Designing an antibody Fv against a DUF739 domain-containing protein from Bacillota

Target sequence: MQIAKIKGRMTELGIKQKDVAKAWNCAEPTENQKLNGVRPIDLEEADILAMLLKFSKMEYYLFFDKEIA

Starting Fv, with each chain numbered sequentially: VH: EVQLVQSGAEVKKPGESLKISCKGSGYSFTSYFAGWVRQMPGKGLEWMGDIIPSSGIIYYSEKFKVQVTISADKSISTAYLQWSSLKASDTAMYYCARVNYRLLNPIDYWGQGTLVTVSS VL: DIVMTQTPLSLSVTPGQPASISCRSSQSLVDSDGRTALHWYLQKPGQSPQLLIYEASNRDEGVPDRFSGSGSGTDFTLKISRVEAEDVGVYYCMQAFGNTSTFGQGTKVEIK

Predicted starting complex, target first:
Amino acid sequence: MQIAKIKGRMTELGIKQKDVAKAWNCAEPTENQKLNGVRPIDLEEADILAMLLKFSKMEYYLFFDKEIA
Amino acid sequence: EVQLVQSGAEVKKPGESLKISCKGSGYSFTSYFAGWVRQMPGKGLEWMGDIIPSSGIIYYSEKFKVQVTISADKSISTAYLQWSSLKASDTAMYYCARVNYRLLNPIDYWGQGTLVTVSS
Amino acid sequence: DIVMTQTPLSLSVTPGQPASISCRSSQSLVDSDGRTALHWYLQKPGQSPQLLIYEASNRDEGVPDRFSGSGSGTDFTLKISRVEAEDVGVYYCMQAFGNTSTFGQGTKVEIK
């Protein structure tokens, strides 16, 4: 997951970490761990995040473990 | 081995409904998008839309958005394309597509095609 | 809507000679990471299409190295260094930028 780009989109849309925690139906400390890569996310959580942050179809690769060289 | 197997050819009359299917095998169905492409007789390829099977989110071509419904049943690894009321202009070959979002959404595997003929 | 324009629409080539197909988009296909959402396909006579090139320049698995893709921004080229009889068919570029995809009109390649 490309965390910096995901958090950048949150800032751009005015979406707070509490909004993500609500969408995932989890506690805010758990959301913070997932959004910082301490806990993994599953496919359902990635889909929810894409809908919340209005990621385009083209941007869907951002949720996968592709490292920037 | 990746395979996309589509339902058989259809001969229909204008005004009839139709639902065609595409079953994916040899890969994790929810790890890819599924899509539909139209090819009218003697014409080029037209993208109709893609679906994300894990979430059910659908991206339609503006041309087809009100003409067809795209759906998927991830429990049986199957994508669908359906019409509520066929027109003669819907006569075409319809390909299902596996779309690889890790590569910026090329269609990396295609079904064999389903020929739909709509005539009075 | 992104318009995709291919030239030529038809190409007749002597076997063993090079071929070049142009594809132009109405807007840039480059994303914020510098990746290009342009792909090329071949549809051989009587067959389903097949992927040749993804992200402008990457050959799909099993595609011969006589096929190469290049280009930037809005102008893209598919080259076949030596056309063989099995290369006959219709070549399509496709944009996949944003939420939509659009094919070019196709370029029919035939042997003369």

All structures and outcomes here are computed predictions, and none has been measured in the laboratory.

1. What does heavy-chain S55R+Y101F do to the starting design? Ser55 hydrogen-bonds through its backbone to target Asp47, and Tyr101 rests on target Tyr60 and Phe64. Result: The mutant scores above the start and becomes the current lead. Arg55 forms a salt bridge with target Glu44 and reaches Ile48, while Phe101 adds target Leu43. A positive charge plausibly suits this acidic patch, and a plain ring the hydrophobic one, but their contributions cannot be separated.

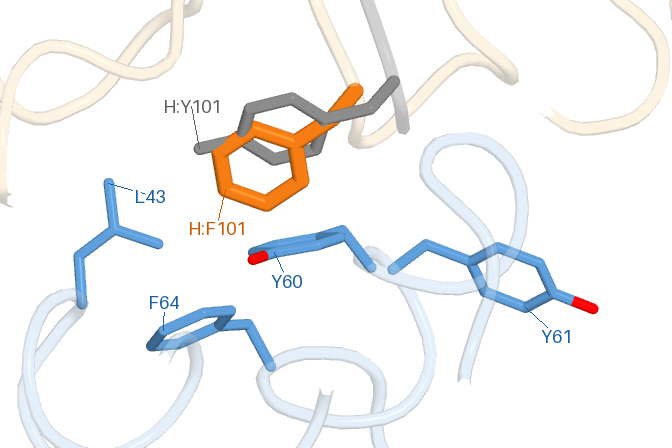
Heavy-chain Y101F, with the old side chain gray, the new one orange and target Leu43, Tyr60, Tyr61 and Phe64 blue. Only one of the repeated predictions is pictured each time, with dashes for its possible hydrogen bonds; the text goes by what most predictions agree on, which may be fewer bonds.

2. How does heavy-chain F101Y + light-chain F97L fare? Phe101 touches target Leu43, Tyr60 and Phe64, and Phe97 lies against target Met58. Result: It scores far below the current lead, and no reliable complex emerges. The starting design accommodates Tyr101, so suspicion falls on losing the aromatic ring at light-chain 97.

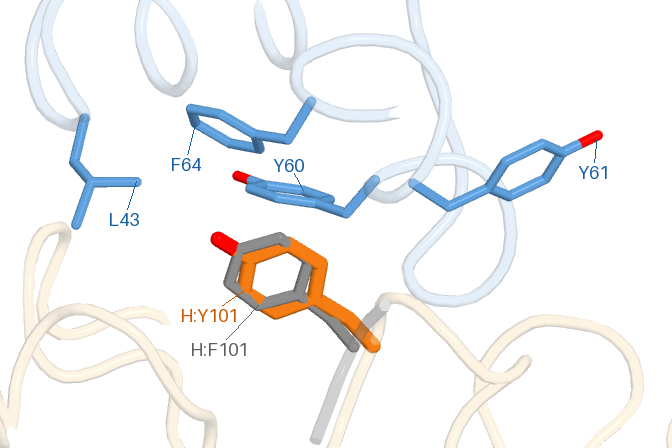
Heavy-chain F101Y beside target Leu43, Tyr60, Tyr61 and Phe64.

3. What follows from heavy-chain F33M + light-chain D33H? Phe33 contacts target Lys57 and Tyr60. Asp33 pairs with target Lys5 and hydrogen-bonds to Gln2 and Tyr61. Result: This pair scores far below the current lead. Met33 keeps the same partners, but His33 merely leans on target Lys5, without the salt bridge or hydrogen bonds. That lost polar network is the likelier cause.

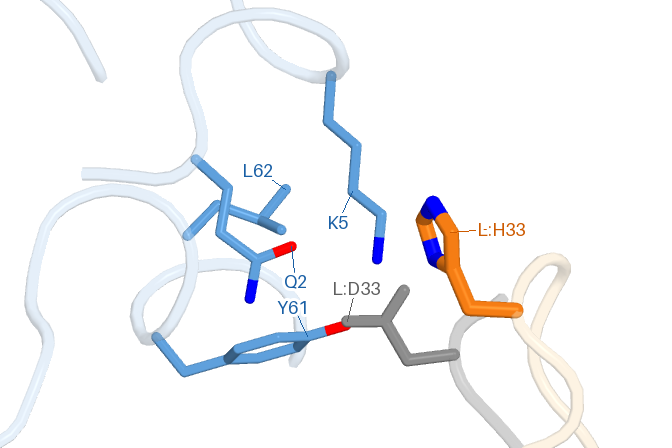
Light-chain D33H among target Gln2, Lys5, Tyr61 and Leu62.

4. What about heavy-chain N105I + light-chain N99Y? Both asparagines hydrogen-bond to the backbone of target Lys57, and Asn99 also touches target Ser56. Result: The mutant scores below the current lead. Ile105 meets target Lys57 and Met58, and Tyr99 bonds to the backbone of target Lys54 while lying along Phe55 and Ser56. These gains apparently fail to repay the lost bonds to the Lys57 backbone.

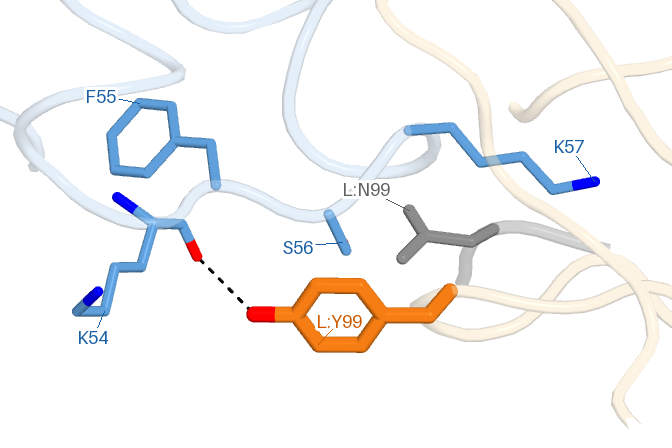
Light-chain N99Y alongside target Lys54, Phe55, Ser56 and Lys57.

5. Where does light-chain S32Y+D33H+G98W+N99E land? Ser32 grazes target Lys5, and Asp33 engages target Gln2, Lys5 and Tyr61. Gly98 and Asn99 bond to the target backbone at Met58 and Lys57, respectively. Result: It scores far below the current lead. Tyr32 adds little, His33 loses the polar contacts, Trp98 touches target Ser56 but gives up the Met58 bond, and Glu99 holds target Lys57 only through its own backbone. Disrupted hydrogen bonding in both loops probably contributes.

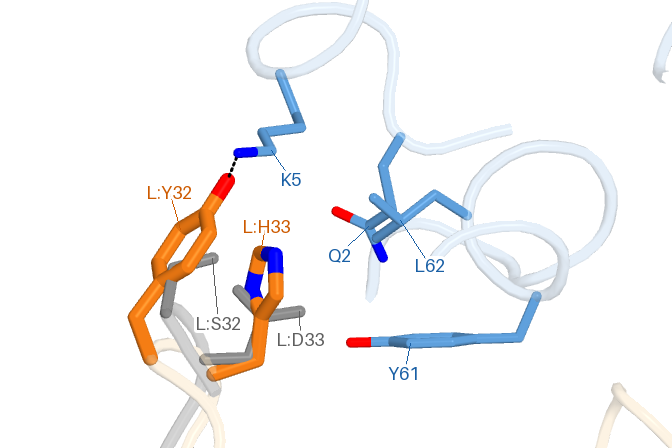
Light-chain S32Y+D33H near target Gln2, Lys5, Tyr61 and Leu62.

6. What happens with heavy-chain F101P + light-chain N99L? Phe101 covers target Leu43, Tyr60 and Phe64, while Asn99 touches target Ser56 and bonds to Lys57. Result: The score falls far below the current lead's. Pro101 only brushes target Tyr60 and Tyr61, and Leu99 retains just its backbone bond to target Lys57. Proline cannot cover the surface a ring does, and leucine's side chain cannot hydrogen-bond, so either could be responsible.

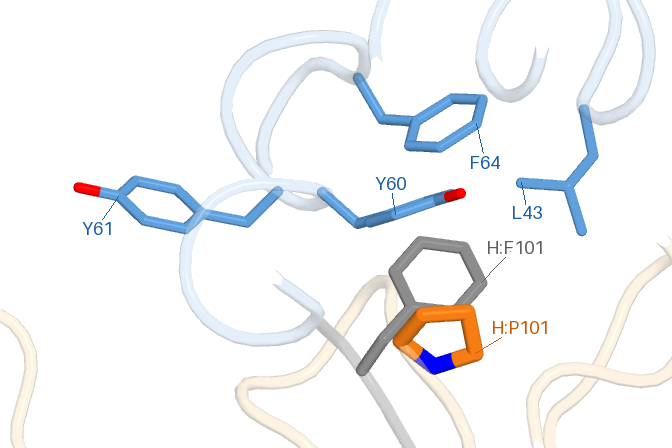
Heavy-chain F101P with target Leu43, Tyr60, Tyr61 and Phe64.

7. How does heavy-chain R55E+R102Q+L104G + light-chain D31T compare? Arg55 pairs with target Glu44. Arg102 skims target Tyr61, Leu104 presses against it, and Asp31 hydrogen-bonds to it while touching target Met58. Result: The mutant scores far below the current lead and cannot be placed reliably on the target. Repulsion between Glu55 and target Glu44 and Asp47 is plausible, as is lost support around Tyr61, but there are no contacts to confirm either.

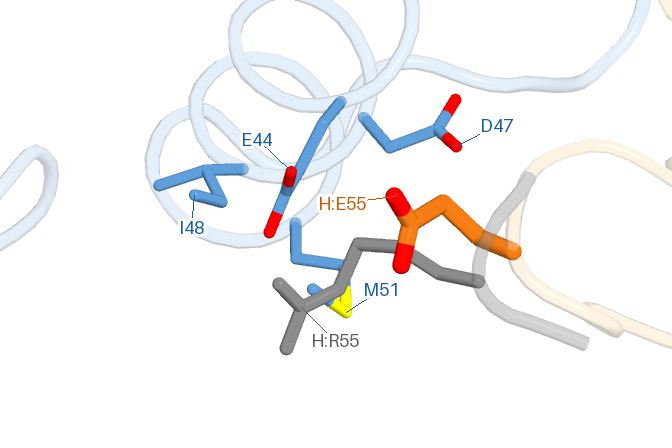
Heavy-chain R55E beside target Glu44, Asp47, Ile48 and Met51.

8. What comes of heavy-chain Y32I+S54T? Tyr32 has no lasting contact with the target, whereas Ser54 touches target Leu43 and Glu44 and hydrogen-bonds to Asp47. Result: Scoring above the current lead, this mutant takes its place. Ile32 only grazes target Leu43, and Thr54 keeps its packing but drops the hydrogen bond. Heavy-chain Phe33 and Ile52 now reach Leu43, and heavy-chain Arg55 forms a salt bridge with target Asp47, so the benefit may come from how neighbouring residues settle.

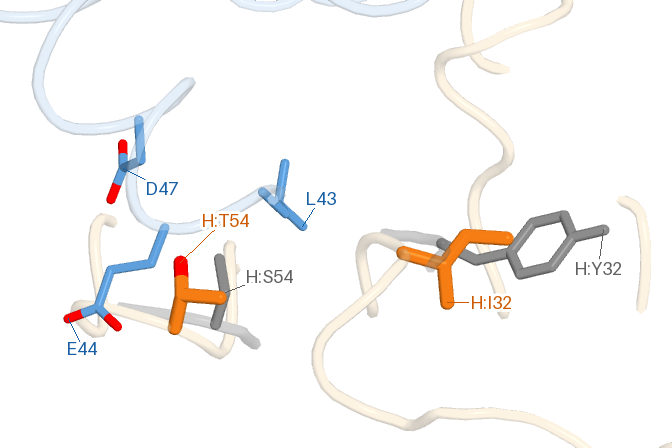
Heavy-chain Y32I+S54T near target Leu43, Glu44 and Asp47.

9. What is the effect of heavy-chain T30L+I52V? Thr30 just reaches target Leu43, and Ile52 sits against target Leu43 and Tyr60. Result: The pair scores below the current lead. Both new residues keep the old partners, so their own contacts do not explain the drop. It may be indirect, since heavy-chain Phe33 leaves target Leu43 and heavy-chain Arg55 loses its salt bridge to target Asp47.

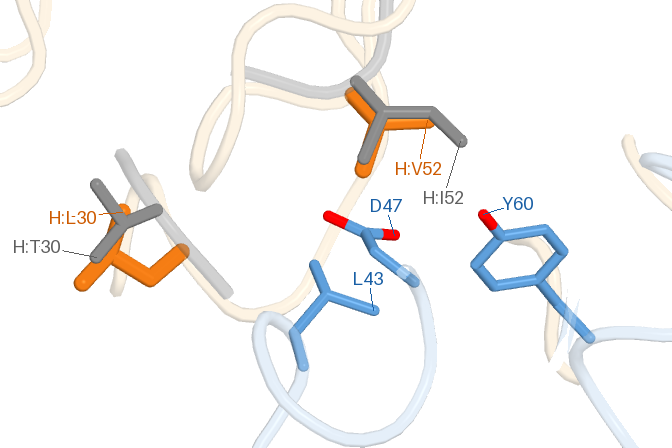
Heavy-chain T30L+I52V with target Leu43, Asp47 and Tyr60.

10. How about heavy-chain T54E + light-chain N99T? Thr54 lies on target Leu43 and Glu44, and Asn99 touches target Ser56 and bonds to Lys57. Result: This mutant scores far below the current lead, with no dependable binding geometry. Glu54 would put a negative charge beside target Glu44, and the shorter Thr99 might miss the Lys57 backbone, though both ideas are conjecture.

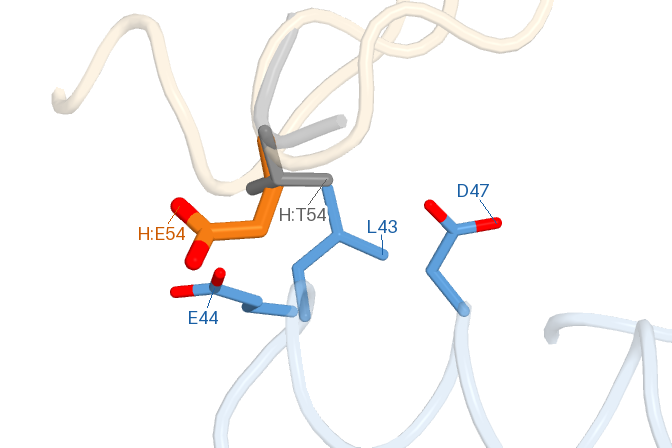
Heavy-chain T54E, overlaid on the current lead's pose, with target Leu43, Glu44 and Asp47.

11. What does heavy-chain I52V+I57T+R102Y + light-chain D60A bring? Ile52 contacts target Leu43 and Tyr60, Ile57 target Met51, and Arg102 target Phe64, while Asp60 has no regular target partner. Result: It scores above the current lead and is carried forward. Val52 adds contact with target Asp47, Thr57 hydrogen-bonds to that aspartate while keeping Met51, and Tyr102 spans target Phe64 and Glu67. Ala60 stays uninvolved. Heavy-chain Tyr59 also gains a hydrogen bond to target Tyr60, and light-chain Ser101 one to target Lys57. The new hydroxyl at 57 and ring at 102 are plausible contributors.

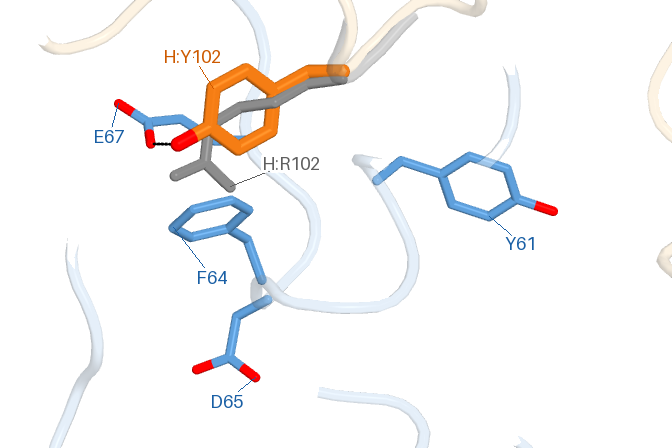
Heavy-chain R102Y beside target Tyr61, Phe64, Asp65 and Glu67.

12. Where does light-chain D31L+S101R stand? Asp31 touches target Met58 and hydrogen-bonds to Tyr61, and Ser101 bonds to target Lys57. Result: It scores far below the current lead, and its position on the target is uncertain. Leucine cannot reproduce the aspartate's hydrogen bond, and arginine may crowd or repel Lys57.

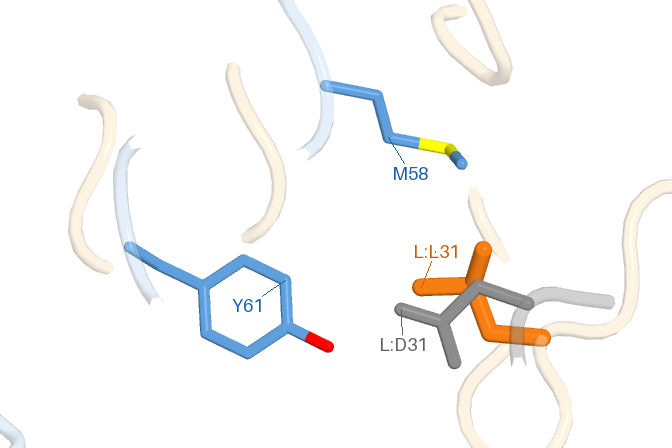
Light-chain D31L, overlaid on the current lead's pose, with target Met58 and Tyr61.

13. What happens with heavy-chain S31M+T57I? Ser31 brushes target Leu43, while Thr57 bonds to target Asp47 and touches Met51. Result: The mutant scores below the current lead. Met31 reaches target Leu43 and Ile68, and Ile57 contacts target Asp47 and Met51 without a hydrogen bond. The bonds from heavy-chain Tyr59 and light-chain Ser101 vanish too, suggesting that Thr57 supports a polar network worth more than the added packing.

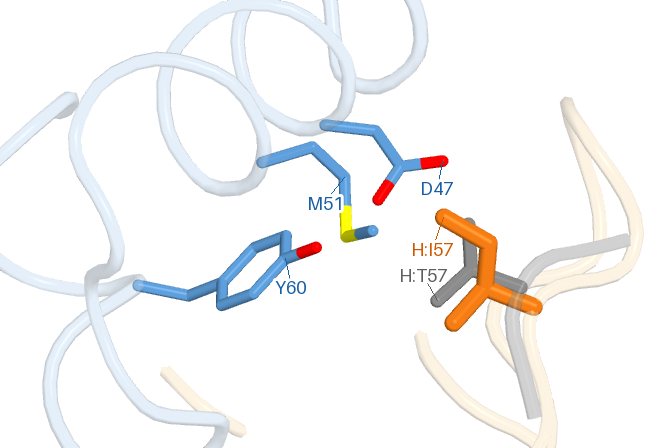
Heavy-chain T57I among target Asp47, Met51 and Tyr60.

14. How does heavy-chain I32Y+R55S + light-chain D33E+F97W fare? Ile32 skims target Leu43, and Arg55 spans target Glu44, Asp47 and Ile48. Asp33 engages target Gln2, Lys5 and Tyr61, and Phe97 rests on target Met58. Result: The combination scores below the current lead. Tyr32 gains hydrogen bonds to target Glu67 and the Ile68 backbone, and Trp97 keeps Met58. Ser55 trades a salt bridge to target Asp47 for a hydrogen bond, while Glu33 still pairs with target Lys5 but loses Gln2 and Tyr61. Those losses may outweigh the gains.

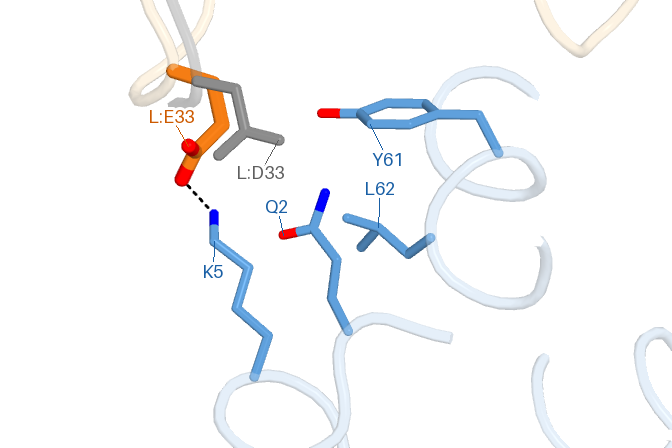
Light-chain D33E near target Gln2, Lys5, Tyr61 and Leu62.

15. What about heavy-chain T54A+R55S + light-chain D31N+D33E? Thr54 touches target Leu43 and Glu44, and Arg55 pairs with target Asp47. Both light-chain aspartates bond to target Tyr61, with Asp33 also holding target Gln2 and Lys5. Result: The mutant scores about level with the current lead, which stays in place. Ala54 and Asn31 preserve their contacts, and Ser55 hydrogen-bonds to Asp47. Glu33 lacks the salt bridge but here keeps the bonds to Gln2 and Tyr61, which hints that they matter more than the charge pair.

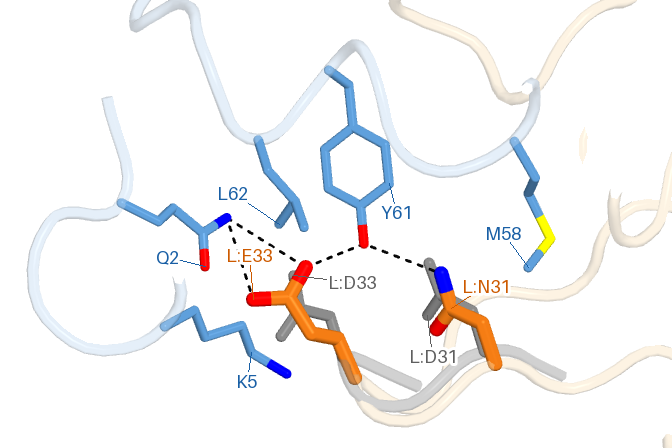
Light-chain D31N+D33E with target Gln2, Lys5, Met58 and Tyr61.

16. What follows from heavy-chain S31L+R55S? Ser31 grazes target Leu43, and Arg55 lies across target Glu44 and Ile48 while pairing with Asp47. Result: This pair scores below the current lead. Leu31 adds no real contact, and Ser55 touches only target Asp47, through packing and a hydrogen bond. Losing arginine's reach and charge may be costly here, although mutant 15 shows that serine can be tolerated in other company.

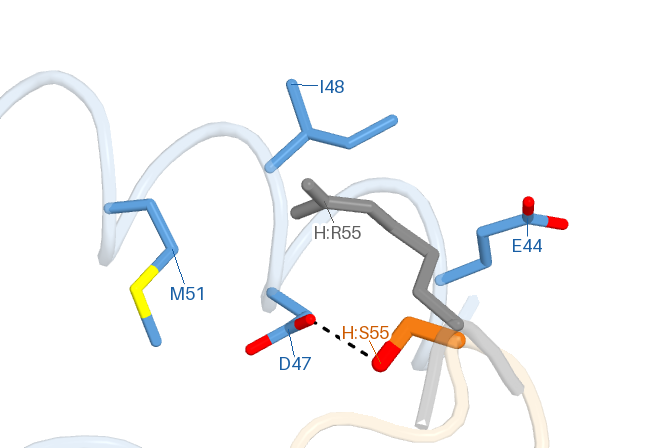
Heavy-chain R55S beside target Glu44, Asp47, Ile48 and Met51.

17. What comes of heavy-chain N100I + light-chain R35G? Asn100 makes no persistent target contact, and Arg35 leans on target Tyr61. Result: The mutant scores below the current lead. Neither new residue holds the target, and heavy-chain Tyr102 loses target Phe64 and Glu67. Glycine removes support from Tyr61, and Ile100 may shift the loop carrying Tyr102.

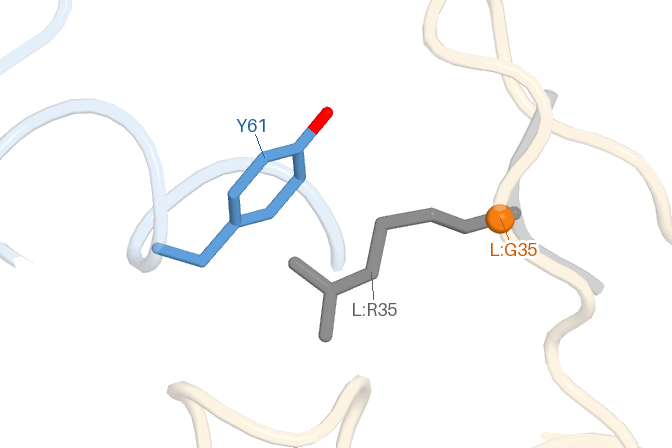
Light-chain R35G next to target Tyr61.

The best design overall is mutant 11, which scores far above the start and has a confidently predicted interface. It carries heavy-chain Y32I+I52V+S54T+S55R+I57T+Y101F+R102Y and light-chain D60A.

Final sequence: VH: EVQLVQSGAEVKKPGESLKISCKGSGYSFTSIFAGWVRQMPGKGLEWMGDIVPTRGTIYYSEKFKVQVTISADKSISTAYLQWSSLKASDTAMYYCARVNFYLLNPIDYWGQGTLVTVSS VL: DIVMTQTPLSLSVTPGQPASISCRSSQSLVDSDGRTALHWYLQKPGQSPQLLIYEASNRAEGVPDRFSGSGSGTDFTLKISRVEAEDVGVYYCMQAFGNTSTFGQGTKVEIK

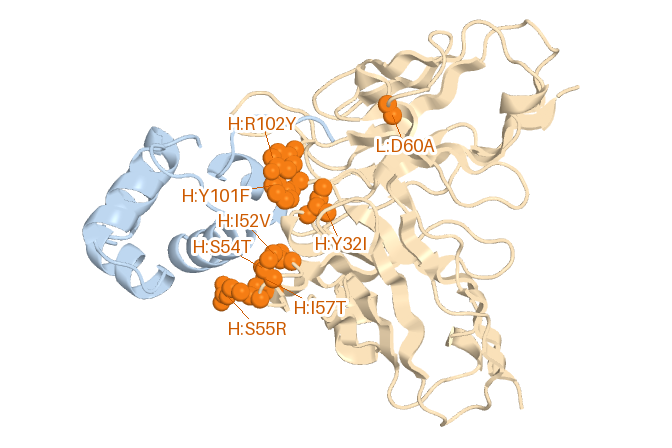
The final complex, with the target pale blue, the binder pale orange and side chains that differ from the start as orange spheres.

What, then, does this target want? Along target Leu43, Glu44, Asp47 and Met51, the predictions favor a small residue at heavy-chain 54, arginine at 55 and threonine at 57. Over target Leu43, Tyr60 and Phe64, they favor aromatic rings at heavy-chain 33, 101 and 102.

Around target Lys57, the preferred model has a salt bridge from heavy-chain Asp50 and hydrogen bonds from heavy-chain Asn105 and light-chain Asn99 and Ser101. Target Met58 takes an aromatic ring at light-chain 97 and a backbone bond from light-chain Gly98. For target Gln2, Lys5 and Tyr61, the predictions favor hydrogen-bond acceptors at light-chain 31 and 33, the latter acidic, with heavy-chain Leu104 and light-chain Arg35 against the tyrosine.

They disfavor acids at heavy-chain 54 and 55, removing the rings at heavy-chain 101 or light-chain 97, and exchanging hydrogen-bonding residues for hydrophobic bulk. Because every mutant combines replacements, each preference for a single position remains an inference.